Minibinder variants against Mmar10_1128

The binder covers a mostly helical surface of UPF0262 protein Mmar10_1128 from Maricaulis maris, where aromatic and aliphatic side chains lie among charged ones. Every statement about binding here comes from a prediction of the interface, and the structures too are computed, not measured.

Target sequence: MSQSDDRIVRIDLDGASMGPGDVNADHERRVAIADLLEGNRFRPDGEVDGPYALRLAIEHDRLVFDVRLEDDTPVHGFMFALGPLRRIVKDYFLICESYYEAVRDAPLERIEAIDMARRGVHNEGSTLLRERLVGKIDVDFDTARRLFTLICALHRRAAS

Starting binder, 74 residues: SMFTEEEMEEKRKRVVKMLKKFRPYDPDAEEMIEAVENGEVTEEIFDRLVYLVKKYGSDPSILLQLLYVYMDSQ

Predicted structure:
């Protein structure tokens, strides 16, 4: 019962904090949002029941979770330092680039090893995010993973 | 064989599920879905799938599954 209300039903990205992205970054962000909205467990601490809308923004060196009801009634805001997450995001981008390069040219065993390392880095980022949300927002690990993927998509630079 | 037919069908379904997310954005997605479903992934189609995942994907976890599907088609 409460689990069907303990979820995000809309995600809004703040354009000021995101800046103009290229077309590929916009598509990646939309896919990440759709994936998260397909199914998630998200319950901010407190007595205000969902479902929720999340406005996600990067402001200076902070990640902002602005939690609202579906009608945009404010519920709570949370801010997190980006520094530790940015290091992991950078590592994730580097391993993903290696993965795309390897899939065409490398032996299968090397491709499998890179995939395992990529999953490890992604899990590290997802775990850190979930730990930062403890006592603030209750999320299951699958939701933390999808949020971390979205955070990565927000950091994507234009591809060359 | 590296995987059972049941395991390969699961991998094909995962690839198809991912490709369906691209359908609104890429007109070639339907042709590639059909090729994956039929077990007819050529080198050309594989290269196109890798390009699609890189261009539109938010999660490259599917690349290894795609590689296995491609290898099974050979």
């Amino acid at each position: 019962m409460s689990q069907s209300d303990d979820r995000i039903v809309r995600i809004d990205l703040d354009g000021a904090s995101m800046g103009p992205g290229d077309v590929n970054a916009d598509h990646e962000r939309r896919v990440a949002i759709a994936d998260l909205l397909e199914g998630n467990r998200f319950r901010p601490d407190g007595e205000v029941d969902g479902p929720y809308a999340l406005r996600l923004a990067i402001e200076h060196d902070r990640l902002v979770f602005d939690v609202r009801l579906e009608d945009d009634t404010p519920v709570h805001g949370f801010m997190f330092a980006l520094g530790p997450l940015r290091r992991i995001v950078k590592d994730y981008f580097l391993i993903c680039e290696s993965y795309y390069e390897a899939v065409r040219d490398a032996p299968l065993e090397r491709i499998e090893a890179i995939d395992m390392a990529r999953r490890g880095v992604h899990n590290e980022g997802s775990t850190l995010l979930r730990e930062r949300l403890v006592g603030k927002i209750d999320v299951d690990f699958d939701t933390a993973r999808r949020l971390f993927t979205l955070i990565c998509a927000l950091h994507r630079r234009a591809a060359s | 064989s590296m995987f059972t037919e049941e395991e390969m069908e699961e991998k094909r379904k995962r690839v198809v599920k991912m490709l369906k997310k691209f359908r609104p954005y890429d007109p070639d997605a339907e042709e590639m879905i059909e090729a994956v479903e039929n077990g007819e992934v050529t080198e050309e189609i594989f290269d196109r799938l890798v390009y699609l995942v890189k261009k539109y994907g938010s999660d490259p976890s599917i690349l290894l599954q795609l590689l296995y599907v491609y290898m099974d088609s050979q």

Each candidate is made from, and compared with, the parent sequence, meaning the best design so far. Replacements always refer to the binder.

The first candidate is Asp47Trp+Val53Tyr+Met71Ile. In helix 3, Asp47 forms a salt bridge with target Arg104 and Val53 grazes target Tyr100; in helix 4, Met71 rests on target Leu108. The combination is predicted to be very harmful. The binder cannot be placed reliably, so no new contacts point to a cause.

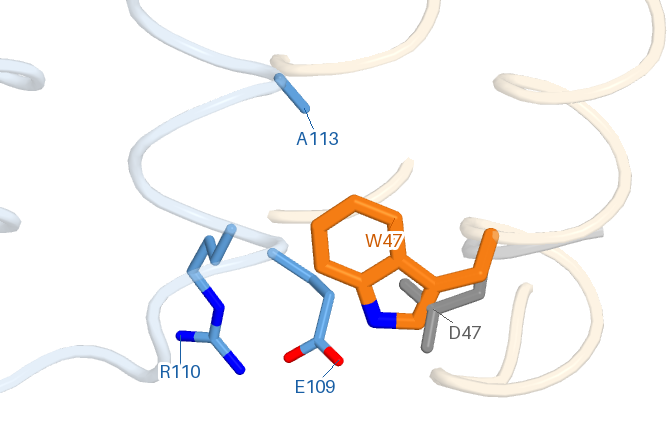
Asp47Trp, with the old side chain gray, the new one orange, and target Glu109, Arg110 and Ala113 blue. Throughout, dashed lines are the polar contacts of just the one model drawn; some don't hold up in repeat predictions, and the text doesn't count them.

Ser58Lys changes a loop residue that skims target Glu28, Ala32 and Thr149. The modelled interaction gets weaker. The lysine reaches target Val31 and pairs with Asp35, but binder Pro60 and Leu64 lose their packing against target Cys96 and Asp115, which may outweigh the gain.

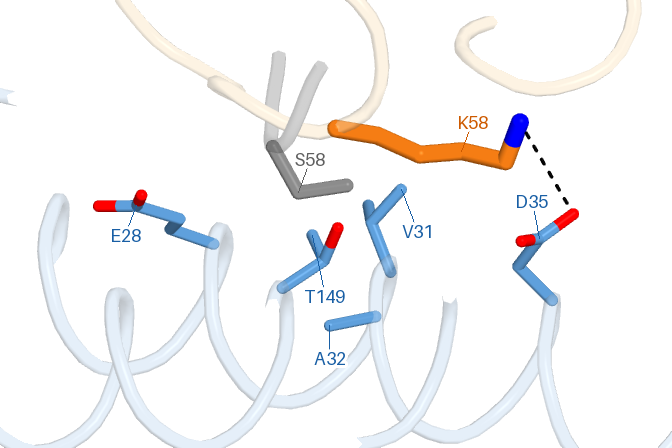
Ser58Lys with target Glu28, Val31, Ala32, Asp35 and Thr149.

Lys20Glu+Tyr25Phe+Ser58Met alters the same loop and helix 1, where Lys20 has no regular partner and Tyr25 lies against target His27. The set is predicted to be harmless, with no benefit. Phe25 keeps the ring contact, suggesting that the hydroxyl is dispensable, while Met58 only brushes target Tyr100.

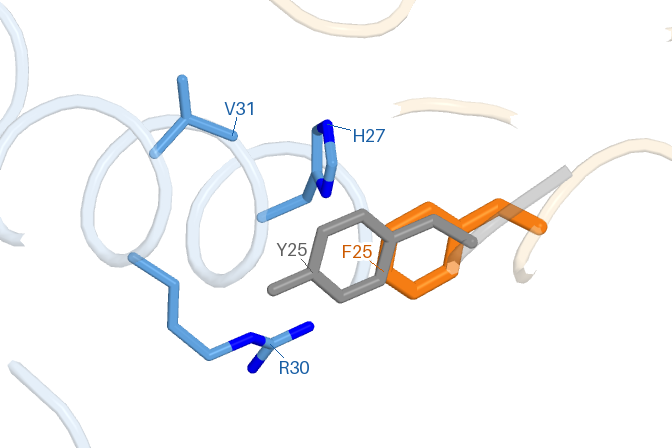
Tyr25Phe with target His27, Arg30 and Val31.

Lys54Arg replaces a helix 3 lysine that pairs with target Glu97 and leans on target Tyr100. The predicted effect is neutral. Arginine keeps both contacts but approaches the like charge of target Arg104, which loses its bridge to binder Asp47.

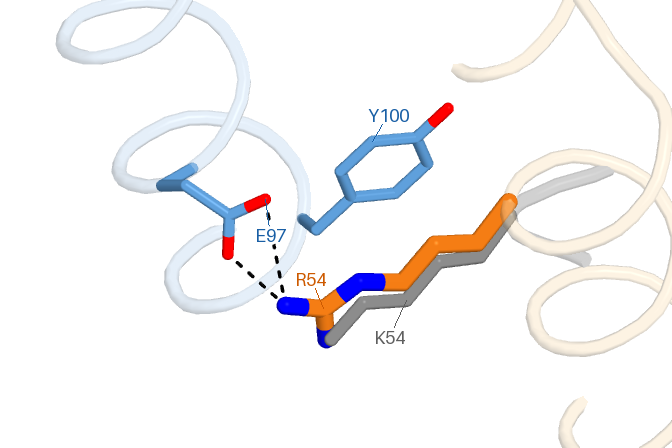
Lys54Arg with target Glu97 and Tyr100.

Asp47Glu lengthens the acid paired with target Arg104. The modelled interaction is essentially unchanged. The salt bridge survives, so either length appears to serve.

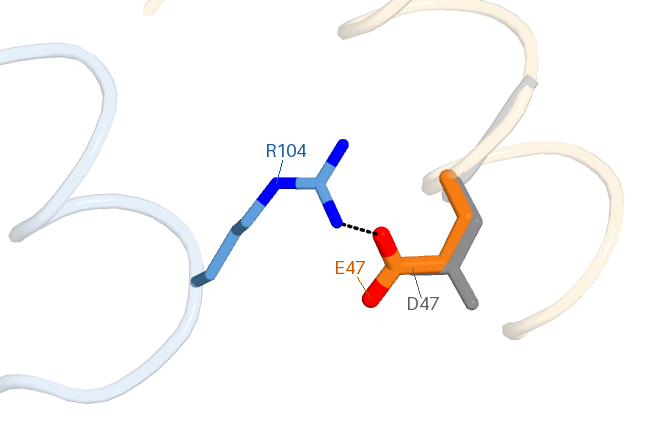
Asp47Glu with target Arg104.

Lys54Phe puts a ring where lysine meets target Glu97 and Tyr100. This candidate is predicted to bind about equally well. The salt bridge goes, but Phe54 still lies against the tyrosine and adds a backbone hydrogen bond with it, perhaps compensating.

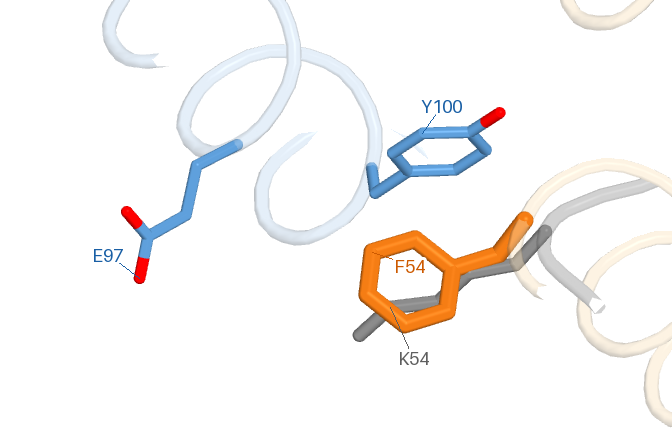
Lys54Phe with target Glu97 and Tyr100.

Next is Pro24Glu+Tyr25Phe+Ser58Lys. Binder Pro24, in helix 1, has no lasting contact, Tyr25 touches target His27, and Ser58 makes only glancing contacts. The combination is predicted to stabilize the complex and becomes the parent sequence. Glu24 pairs with target Arg30, and Phe25 spreads across target His27, Arg30 and Val31. Lys58 lies along target Asn24, Glu28 and Arg156, with a backbone hydrogen bond to target Tyr100. Since Ser58Lys alone is unfavorable, its placement seems to depend on the helix 1 replacements.

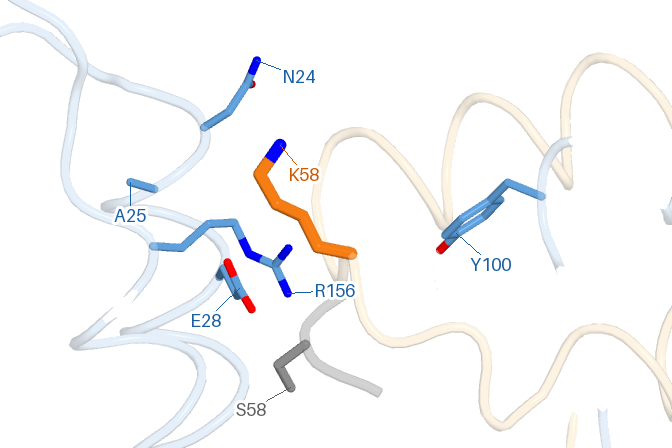
Ser58Lys with target Asn24, Glu28, Tyr100 and Arg156.

Lys54Arg is tried on this parent, where the lysine still contacts target Glu97 and Tyr100. The predicted effect is positive, and the replacement is carried forward. Arginine has the same partners, so the contacts do not explain why it helps here and not earlier.

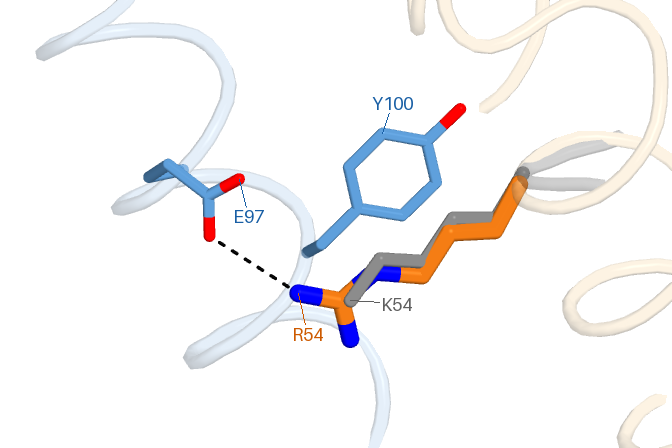
Lys54Arg with target Glu97 and Tyr100.

Gly57Ser adds a side chain at the end of helix 3, where glycine just reaches target Glu28. The modelled interaction gets much weaker. Serine only grazes target Glu28 and Tyr100, while binder Tyr56 loses its backbone hydrogen bond to target Glu28 and binder Asp47 its salt bridge. The backbone may adjust unfavorably in this setting.

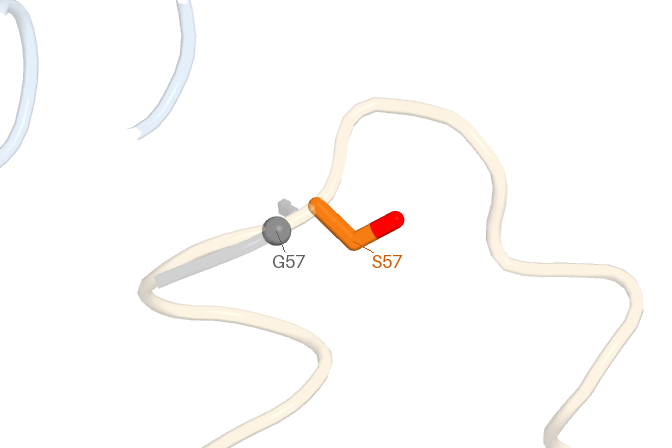
Gly57Ser, with no target residue near enough to draw.

Arg48Lys exchanges a helix 3 residue that has no persistent target contact. The replacement is predicted to be harmless but no improvement, and is not kept. Lysine likewise finds no partner, and it preserves the charge.

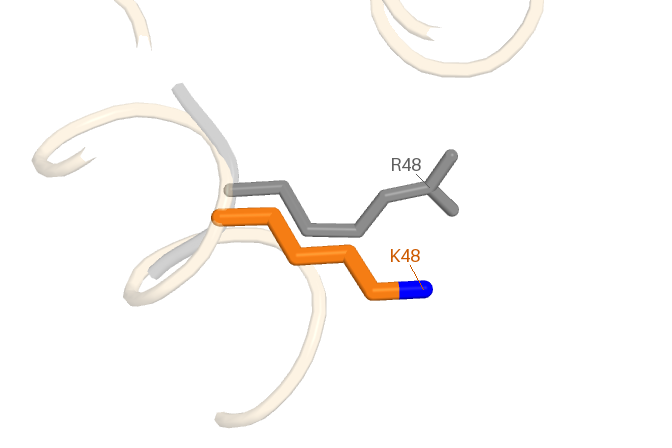
Arg48Lys, with no target residue near enough to draw.

Pro60Ile changes the loop residue nestled among target Cys96, Tyr99, Tyr100 and Arg118. It is predicted to destabilize the complex severely, and no dependable arrangement emerges. Proline's compact ring probably both fits this patch and holds the loop in shape.

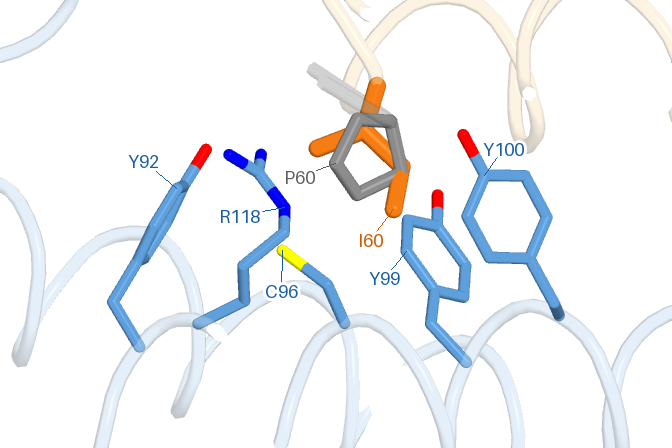
Pro60Ile with target Tyr92, Cys96, Tyr99, Tyr100 and Arg118.

Val53Leu+Arg54Lys+Lys58Met alters three neighbors of target Tyr100. Arg54 also pairs with target Glu97, and Lys58 meets target Asn24, Glu28 and Arg156. The candidate is predicted to bind slightly worse. Leu53 gains packing and a backbone hydrogen bond with the tyrosine, but Lys54 lacks the salt bridge and Met58 turns to target Val31. Gains and losses may nearly cancel.

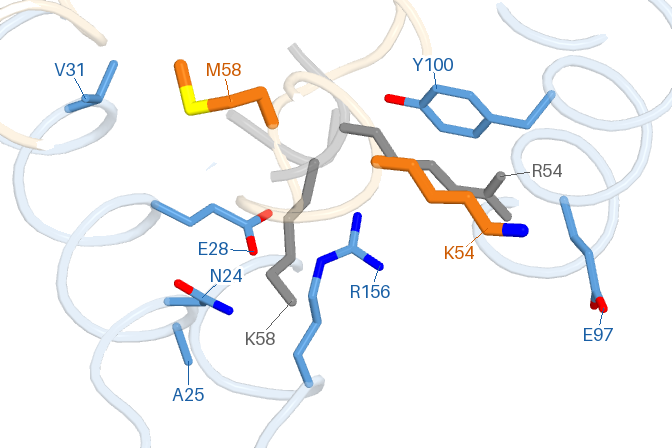
Lys58Met and Arg54Lys with target Asn24, Glu28, Val31, Glu97 and Tyr100.

In Met2Leu+Arg54Glu+Gly57Ser, the old Met2 sits in a loop against target Leu108, Arg54 bridges to target Glu97, and Gly57 skims target Glu28. The predicted effect is strongly negative. Leu2 scarcely reaches its partner, and Glu54 pairs instead with target Arg104, which loses binder Asp47. The charge reversal may contribute, but Gly57Ser alone already gives a large drop.

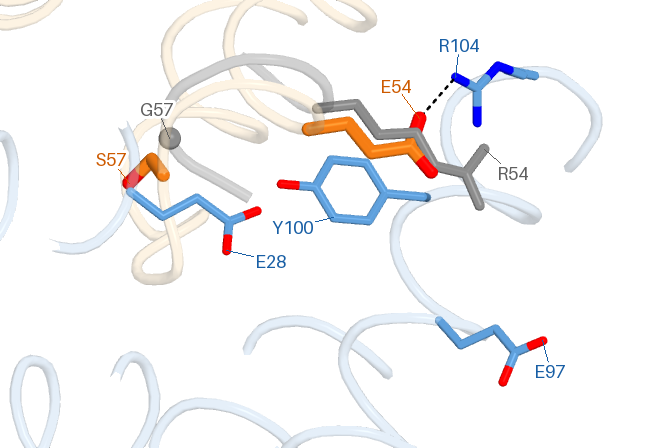
Arg54Glu and Gly57Ser with target Glu28, Glu97, Tyr100 and Arg104.

Arg48Lys+Val53Glu+Gly57Ser changes the unpartnered Arg48 along with Val53 and Gly57, which lightly touch target Tyr100 and Glu28, respectively. The modelled interaction gets stronger, and all three enter the parent sequence. Glu53 hydrogen bonds to target Tyr100, while Lys48 stays free and Ser57 stays marginal. Given the other two replacements' results alone, the carboxylate is the likeliest source of the gain, although it is not tested by itself.

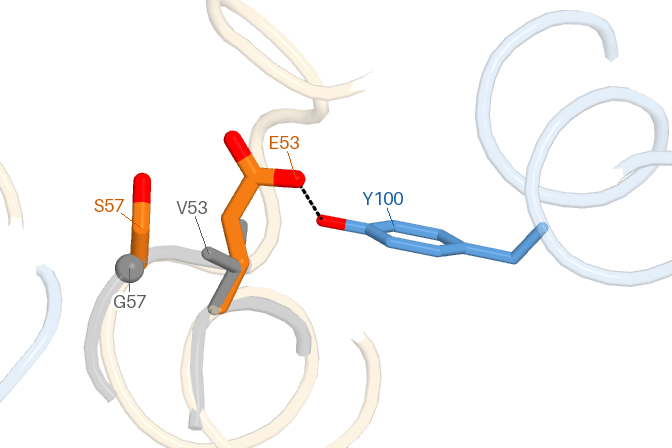
Val53Glu and Gly57Ser with target Tyr100.

Lys17Arg replaces a helix 1 lysine salt-bridged to target Glu38. It is predicted to be slightly helpful and is kept. Arginine rests against that glutamate without the bridge, while binder Lys21 gains target Ala34 and binder Arg54 pairs additionally with target Glu101. The benefit may therefore be indirect.

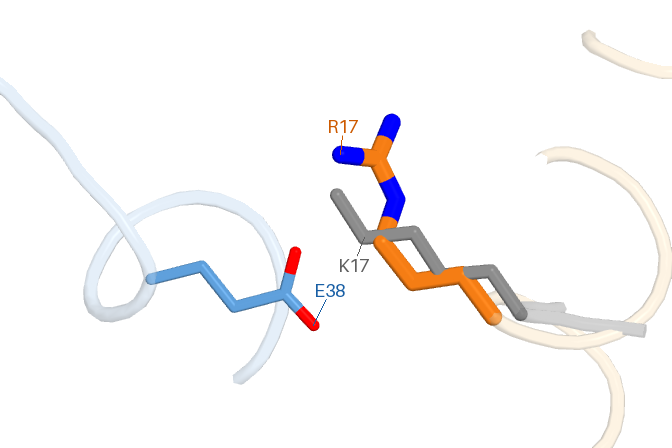
Lys17Arg with target Glu38.

Glu53Val+Arg54Lys+Lys58Met changes the acid bonded to target Tyr100, the arginine bridging target Glu97 and Glu101, and the lysine along target Asn24, Glu28 and Arg156. This candidate is predicted to bind far worse. Val53 and Met58 merely brush the tyrosine, and Lys54 keeps only the Glu97 bridge. The losses plausibly add up, but their shares cannot be separated.

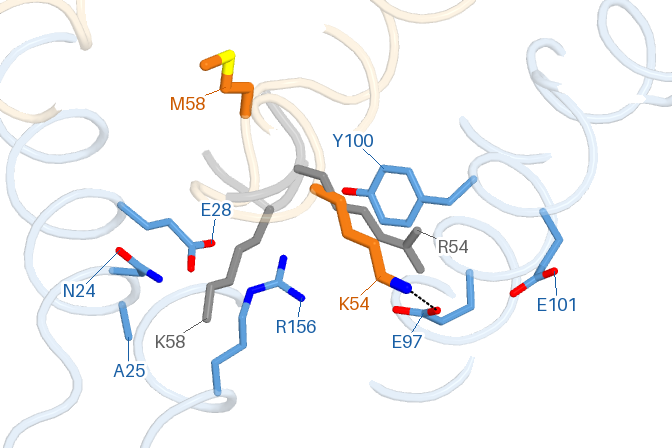
Arg54Lys and Lys58Met with target Glu28, Glu97, Tyr100, Glu101 and Arg156.

Tyr56Met replaces a helix 3 residue that lies on target His27 and shares a backbone hydrogen bond with target Glu28. The predicted effect is strongly negative. Methionine touches target Asn24, His27 and Glu28, but the hydrogen bond disappears and the binder shifts. The rigid ring probably positions this helix better than a flexible chain can.

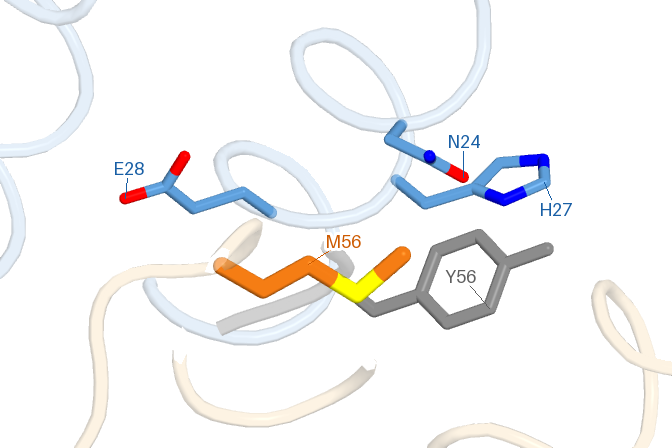
Tyr56Met with target Asn24, His27 and Glu28.

The best design overall carries Lys17Arg+Pro24Glu+Tyr25Phe+Arg48Lys+Val53Glu+Lys54Arg+Gly57Ser+Ser58Lys. It is predicted to bind far better than the start, with a confidently modelled interface.

Final binder: SMFTEEEMEEKRKRVVRMLKKFREFDPDAEEMIEAVENGEVTEEIFDKLVYLERKYSKDPSILLQLLYVYMDSQ

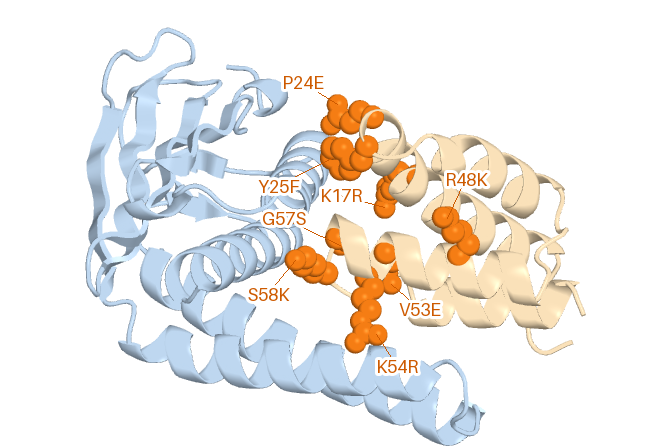
The final complex, with the target pale blue, the binder pale orange, and side chains that differ from the start as orange spheres.

The predictions favor a binder with nonpolar packing at its center and matched polar groups around it. Binder Pro60 fits against target Cys96, Tyr99 and Tyr100, and binder Tyr56 holds an aromatic ring on target His27. Binder Leu63, Leu64, Leu67 and Met71 extend the packing toward target Val103, Leu108 and Ile111, though none is varied alone.

Around these, the predictions favor Glu53 for target Tyr100, Arg54 for target Glu97 and Glu101, and either acid at binder position 47 for target Arg104. Binder Lys58 is favored in company with Glu24 and Phe25, even though the Glu24 salt bridge is absent from the final model, and Arg17 adds a little. They argue against isoleucine at binder position 60, methionine at 56, removing the polar contacts at 53, 54 and 58 together, and introducing Ser57 or Lys58 without their accompanying replacements.